# Side-chain preferences of a minibinder against a Methylobacterium DUF1643 protein

Target, a DUF1643 domain-containing protein from Methylobacterium: MLSAIRGSAAFSACGQHRHRLDRWWSDAPRALVCAANPSRADGIRHDPTVCRLRALLQTRPGLGGYTLVNVEDRIATDPADLRRWLATAEPAELEAARRANLARIRALSEATPLRIVAWGTLVEPDPHRERVVAALSCDGRYDLFAFGLTGEGAPVHPLARGRARVPLGKPLVIWRPREAAPP

Starting minibinder, 71 residues: DLDERLYELQDEAQDKLIVYLEADDEESKAALEAALAELREFAAENGFEPQADEVEDEARDMHISWQQFAN

The predicted pose of the binder on its target:
């Protein structure tokens, strides 16, 4: 029964950044999910990615919701808009936004039982992505999961198409294992 | 390639579902139903019934989640 889904989102004062979005259906712990960047759609009402995440996670035992964060928390309607902003933003403002986002991701990761990466092929392996990976894994202390992997090994997006499409009920897979504990 | 055609039909159904979720009108609903029917027919002919079941279940689950949250 889907009688009690709740939601919230936190934005920057200017509205150009969505720092986090939550959806929950019980008091059980929430998974942390990281995608590429937030879309412009009303994240409360009309976001296909948000609805897809609910469908992918609602049957997983022990979860009562999810928190969605992003590699870049700048709202953009398509990848070209995001690339343009990254290329033209004042460097100090870009770095400040990224630093705050990394701190938020790390704090959320410390508090969650499950960390899922879902940015597809949209996020290139560059120094900032590796800082996000470090934040998500709390410097390698935790496994990072994905809904599936692309042929190149990227963590599939919830709306992935074709062969990368994730069927409902598919078990999560490890994208990056935690670092081995010392013997 | 039957796998490639299956993927195309699944993608079309998902595309129509997204349009229907946003538009919520008879035209977009009919387009979704047609895409699901085409997927079902292909699945029955080629032994992909579980894969059609899965997409139909997903369309229902996403529609329910979308409607409940939008209220």
């Amino acid at each position: 029964m889907l009688s009690a889904i709740r939601g919230s989102a936190a934005f920057s004062a200017c509205g150009q950044h969505r720092h986090r979005l939550d959806r929950w259906w019980s008091d059980a712990p929430r998974a942390l999910v990281c995608a590429a960047n937030p879309s412009r759609a009303d994240g409360i009402r009309h976001d296909p990615t948000v609805c897809r995440l609910r469908a992918l996670l609602q049957t997983r035992p022990g979860l009562g919701g999810y928190t969605l964060v992003n590699v870049e928390d700048r709202i953009a309607t398509d990848p070209a808009d995001l690339r343009r902003w990254l290329a033209t933003a004042e460097p100090a403002e870009l770095e400040a936004a990224r630093r705050a986002n990394l701190a938020r991701i790390r704090a959320l990761s410390e508090a969650t039982p499950l960390r899922i990466v879902a940015w597809g092929t949209l996020v290139e392996p560059d120094p900032h992505r590796e800082r996000v990976v470090a934040a998500l894994s709390c410097d390698g202390r935790y496994d990072l999961f994905a809904f599936g992997l692309t042929g190149e090994g990227a963590p599939v997006h919830p709306l992935a198409r074709g062969r990368a499409r994730v069927p409902l009920g598919k078990p999560l897979v490890i994208w990056r294992p935690r670092e081995a504990a010392p013997p | 390639d039957l796998d490639e055609r299956l993927y195309e039909l699944q993608d079309e159904a998902q595309d129509k579902l997204i349009v229907y979720l946003e538009a919520d009108d008879e035209e977009s609903k009919a387009a979704l139903e047609a895409a699901l029917a085409e997927l079902r027919e292909f699945a029955a002919e080629n032994g992909f019934e579980p894969q059609a079941d899965e997409v139909e279940d997903e369309a229902r689950d996403m529609h329910i989640s979308w409607q409940q949250f939008a209220n």

The site is rich in arginine and consists largely of loops. Binder helix 1 lies along the target loop bearing R161, G162, R163 and R165. Binder helix 3 crosses the target helix bearing P48, C51, R52 and R54, and reaches the target's N-terminal segment and the loop around I44 and H46. All structures and outcomes here are computed predictions, and none has been tested by experiment. Mutations always refer to the binder.

## The central loop and helix contacts

Trial 1 makes D11E. Binder D11 rests against target R161 and hydrogen-bonds to the backbone of G162. Per the model, binding after D11E moves downward relative to the starting design, which is retained. The variant cannot be placed reliably on the target. Since the charge is unchanged, the likely difficulty is length: an extra methylene may carry the carboxylate past its backbone partner.

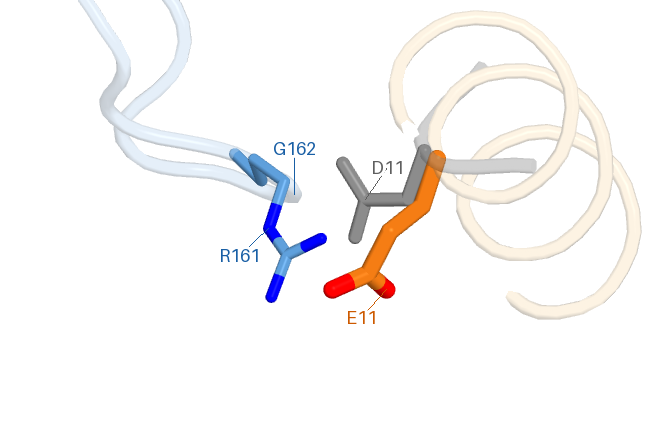
D11E beside target R161 and G162, with the old side chain in gray, the new one in orange and target residues in blue. Each close-up shows one of several predicted models, with close polar atoms joined by dashes; some don't hold up in repeat predictions, and the text doesn't count them.

Trial 2 makes S65T in helix 3, where the serine touches target R54. Provided S65T is present, the binder's hold is predicted to tighten, and the mutation is carried forward. T65 contacts target I5, C51 and R54 and hydrogen-bonds to R54, while binder Q14 gains a hydrogen bond to the backbone of target L159. The added methyl group probably fills a small space without sacrificing the hydroxyl.

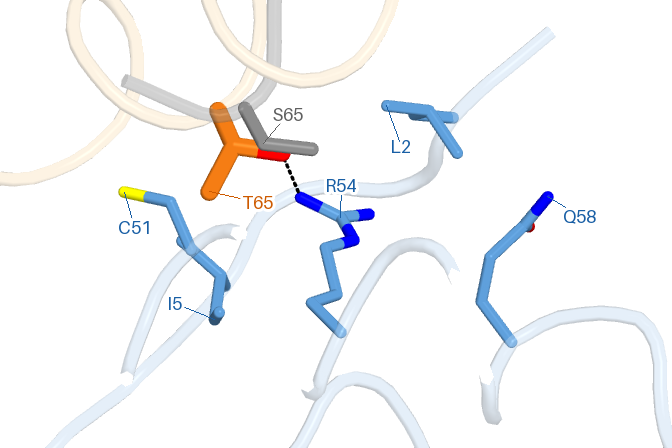
S65T among target L2, I5, C51, R54 and Q58.

Trial 3 makes E54I/A70N. Binder E54 forms a salt bridge with target R165, lies against P167 and L168, and hydrogen-bonds to the L168 backbone. Binder A70 has no consistent partner. The E54I/A70N form is predicted to grip the target far less tightly than the best design so far and is dropped. I54 retains only target P167, and N70 remains unengaged. Loss of the glutamate's polar bonds is the likelier cause, although the mutations are not tested separately.

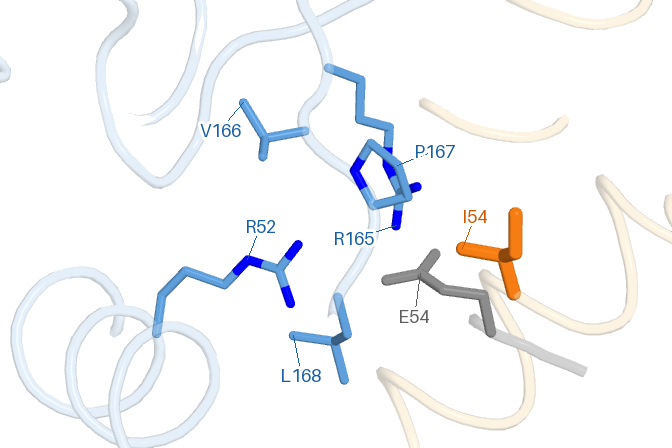
E54I with target R52, R165, P167 and L168.

## The middle of helix 1

Trial 4 makes Q14I/E22Q. Binder Q14 hydrogen-bonds to the backbone of target L159, whereas binder E22 only grazes target P48. Modelled binding moves downward relative to the best design so far, and neither mutation is kept. I14 has marginal contact with target R165, Q22 still grazes P48, and binder T65 and Q68 lose their hydrogen bonds to target R54. An isoleucine side chain cannot replace the glutamine's hydrogen bond, but removing a negative charge at position 22 may also contribute.

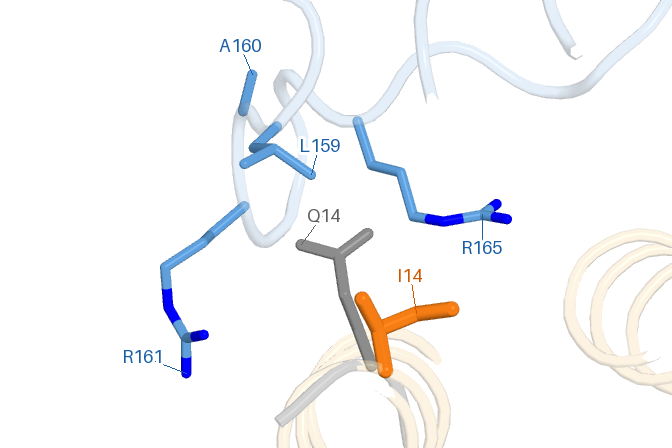
Q14I near target L159, A160, R161 and R165.

Trial 5 makes D15A, at an aspartate that forms a salt bridge with target R161. With D15A present, the binder's hold is expected to loosen greatly, so D15 stays. No dependable bound arrangement emerges. Alanine offers the arginine no countercharge, and the result suggests that this ion pair helps anchor helix 1.

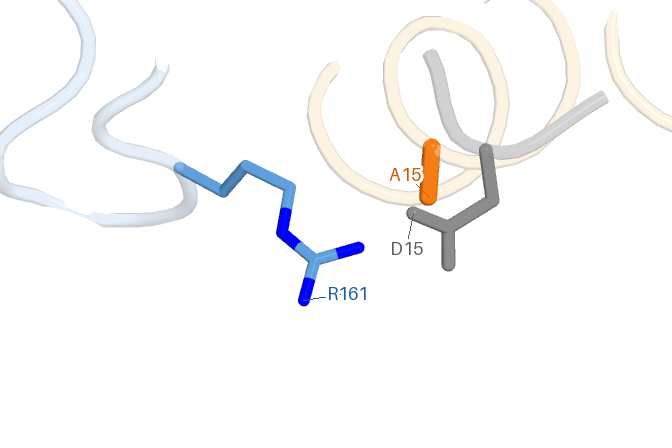
D15A next to target R161.

Trial 6 makes Q14V, this time changing only the glutamine that bonds to the backbone of target L159. The Q14V form grips the target less tightly in the model and is set aside. V14 merely brushes target R165, and binder F69 loses contact with target G7. Both branched hydrocarbons tried here give up the backbone hydrogen bond, which supports a need for glutamine's reach and polar tip.

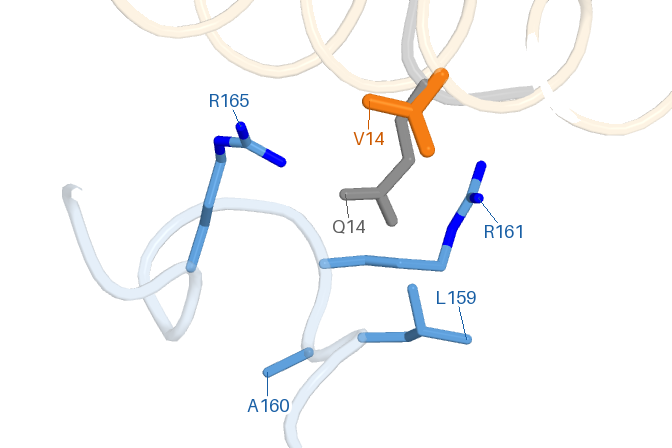
Q14V with target L159, A160, R161 and R165.

Trial 7 makes I18L, where the isoleucine sits against target P48. Per the model, binding moves downward from the best design so far, and I18 is retained. L18 still meets P48, but binder Q14 loses its bond to target L159, and binder F69 loses target G7 and R23. The isomers differ mainly in branching, so a change of shape against the proline may shift how the binder is seated.

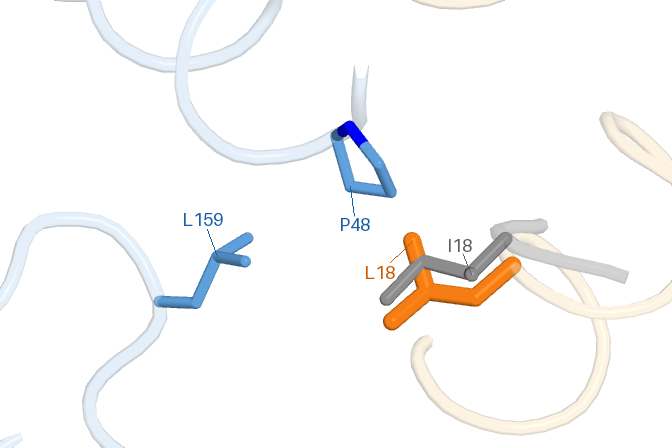
I18L beside target P48 and L159.

## Along helix 3

Trial 8 makes F69M. The binder's phenylalanine contacts target I5, R6, G7, R23, I44 and H46. Provided F69M is present, the predicted hold tightens, and this variant becomes the best design so far. M69 touches only target I44, while binder E54 gains a salt bridge with target R52. The reduced local contact does not explain the improvement, though a flexible side chain might let the helix settle more favorably.

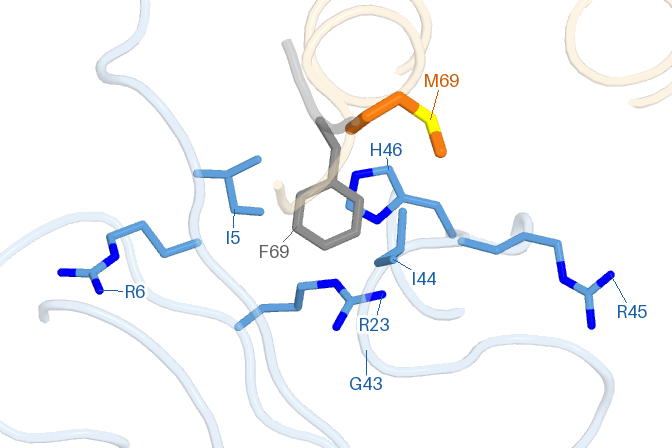
F69M among target I5, R6, R23, I44 and H46.

Trial 9 makes E58Y. Binder E58 lies against target R52 and forms salt bridges with R52 and R165. The E58Y form is computed to grip less tightly and is not carried forward. Y58 still rests on R52 but has no ionic partner. Binder E54 also loses its bridges to target R52 and R165, although binder D11 gains one to R165. A bulky neutral ring may disturb the arrangement of these arginines.

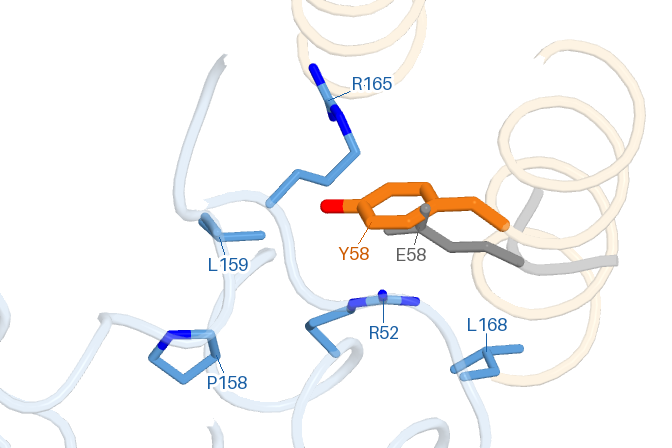
E58Y with target R52, P158, L159, R165 and L168.

Trial 10 makes D61L, at an aspartate in only glancing contact with target L2, Q58 and L168. Modelled binding after D61L moves upward relative to the best design so far, and the mutation is kept. L61 settles against target L2. A hydrocarbon side chain plausibly suits this leucine-lined patch better than a carboxylate, which is costly to shield from water.

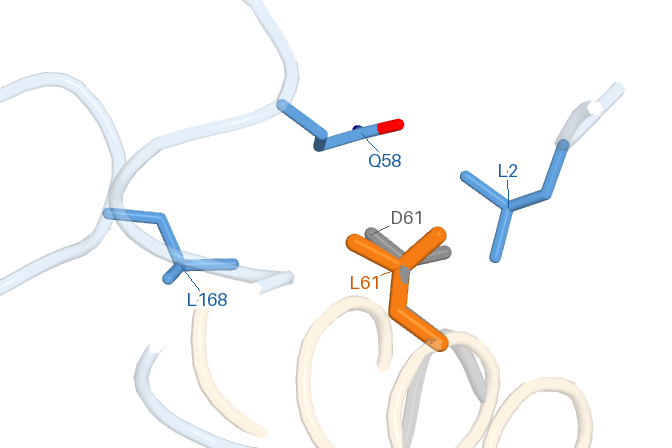
D61L near target L2, Q58 and L168.

Trial 11 makes E58G/M69F. Binder E58 pairs with target R52 and R165, and binder M69 rests on target I44. With both mutations present, the hold is predicted to loosen sharply, and the pair is dropped. The model settles on no trustworthy placement. Glycine removes the side chain and tends to destabilize helices, while M69F reverses an earlier gain. Either could contribute, and their shares cannot be separated.

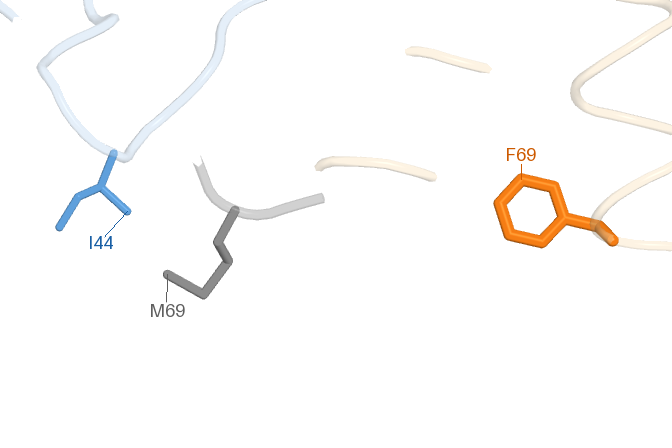
M69F beside target I44, with the variant laid onto the earlier design's pose.

Trial 12 makes I64E, where the isoleucine contacts target L2. The I64E form is predicted to grip more tightly and becomes the best design so far. E64 keeps the L2 contact, and binder Q68 gains a hydrogen bond to the backbone of target I5. Glutamate's methylenes may supply enough packing while its charged end suits the solvent or the generally basic site, although it forms no salt bridge with the target.

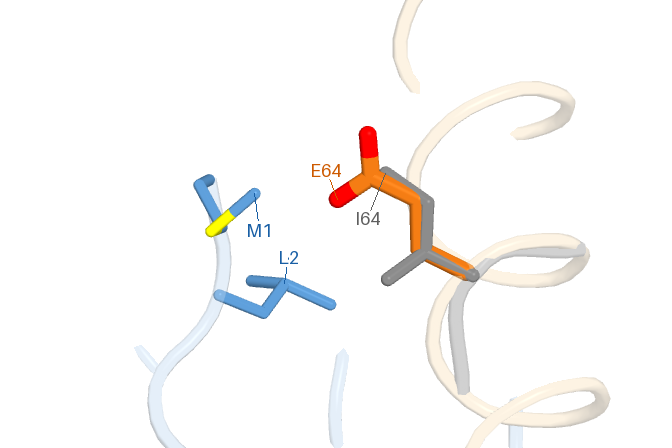
I64E with target M1 and L2.

## Polar contacts across both helices

Trial 13 makes D11M, at the aspartate that lies against target R161 and bonds to the G162 backbone. Per the model, binding moves far downward from the best design so far, so D11 remains. M11 preserves the R161 contact but not the hydrogen bond. Binder Q10, Q14 and E54 also lose interactions with target R165, L159 and R52, respectively. Together with D11E, this suggests that the position needs both a short side chain and a hydrogen-bond acceptor.

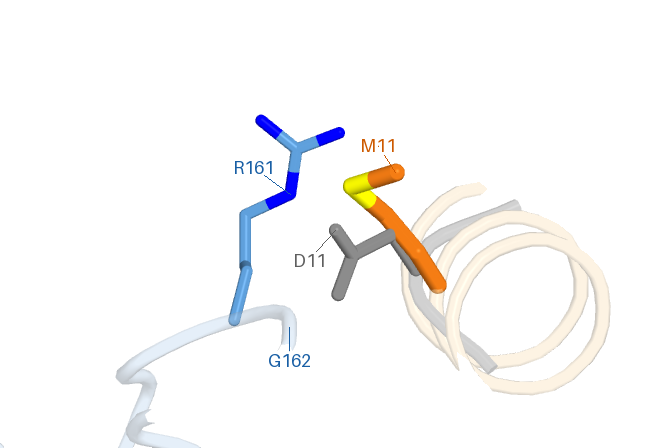
D11M beside target R161 and G162.

Trial 14 makes T65S. Binder T65 contacts target H46, C51 and R54, with a hydrogen bond to R54 and another from its own backbone to H46. Provided T65S is present, the modelled hold loosens greatly, and threonine is retained. S65 keeps only the backbone bond, and binder Q68 loses its bond to target I5. The result agrees with trial 2: the methyl group appears to provide packing and may orient the hydroxyl.

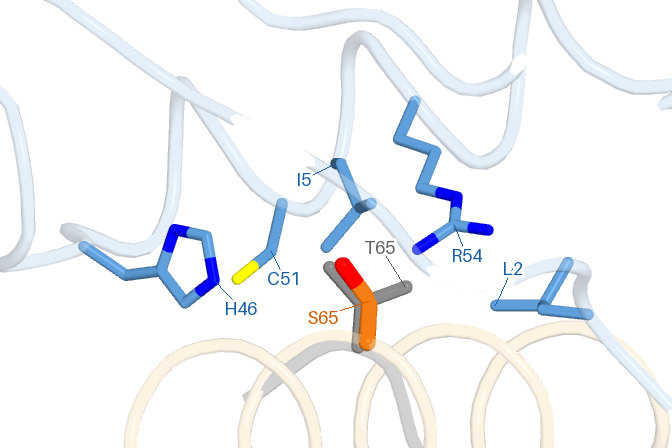
T65S among target L2, I5, H46, C51 and R54.

Trial 15 makes D57R/E58S. Binder D57 scarcely reaches target L168, while binder E58 contacts target R52 and L168 and forms salt bridges with R52 and R165. The D57R/E58S form is predicted to grip more tightly, and both mutations are carried forward. R57 and S58 each lie against target L168, and S58 hydrogen-bonds to target R52. Binder Q14 and L61 gain packing against target L159 and A55, respectively, although binder E54 loses its bridge to R52. A closer fit may outweigh the lost ion pairs, but neither mutation can be credited alone.

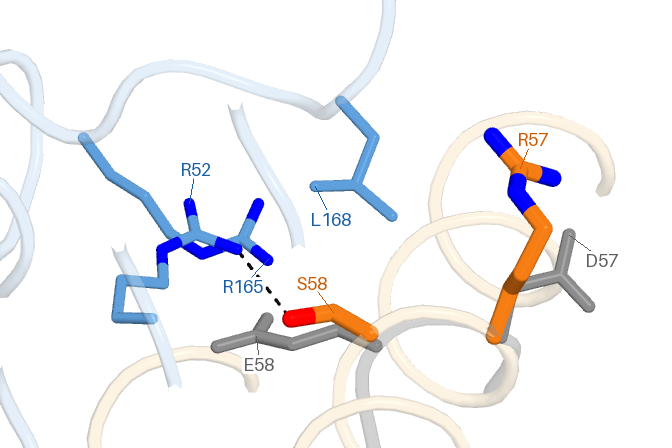
D57R/E58S with target R52, R165 and L168.

Trial 16 makes Y7F/D15L. Binder Y7 lies over target G162 and R163, and binder D15 pairs with target R161. Computed binding moves steeply downward relative to the best design so far, and both mutations are discarded. The variant has no reliably predicted position on the target. Loss of the salt bridge is a plausible cause, given D15A, while the role of the tyrosine hydroxyl remains unresolved.

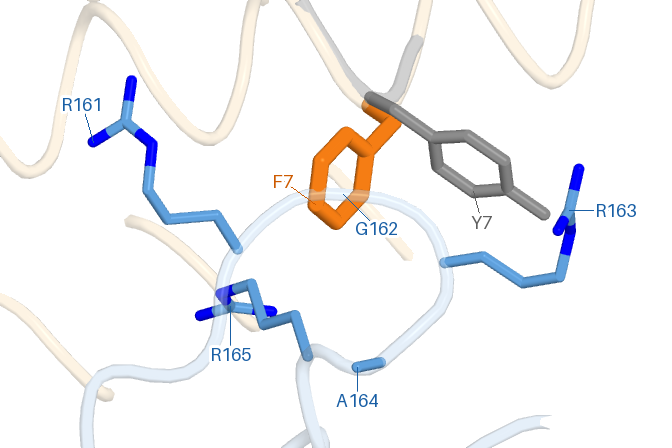
Y7F near target R161, G162, R163 and R165, with the variant laid onto the earlier design's pose.

## The whole interface

The best design overall carries D57R/E58S/D61L/I64E/S65T/F69M. It is predicted to bind far better than the starting design, and its interface is modelled with confidence.

Final sequence: DLDERLYELQDEAQDKLIVYLEADDEESKAALEAALAELREFAAENGFEPQADEVERSARLMHETWQQMAN

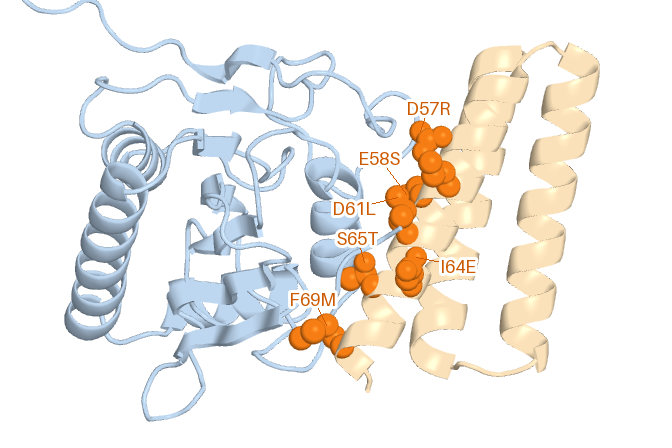
The final complex, with the target in pale blue, the binder in pale orange and side chains that differ from the start as orange spheres.

On helix 1, the predictions favor precisely placed polar groups: aspartate at 11 for the backbone of target G162, glutamine at 14 for the backbone of target L159, and aspartate at 15 for target R161. Isoleucine is preferred to leucine at 18, against target P48. On helix 3, they favor threonine at 65 against target C51 and R54, leucine at 61 and glutamate at 64 beside target L2, and methionine at 69 on target I44. Paired mutations also support glutamate at 54, for target R165 and the L168 backbone, and arginine at 57 together with serine at 58. Binder Q10, M62, W66 and Q68 contribute contacts but are never varied, and Y7 is never varied alone.

The predictions argue against lengthening position 11, placing nonpolar residues at 11, 14, 15 or probably 54, trimming 65 to serine, and putting tyrosine or possibly glycine at 58. Despite the site's many arginines, negative charge alone is a poor guide: the favored side chains have the length and shape to meet a particular partner on the target.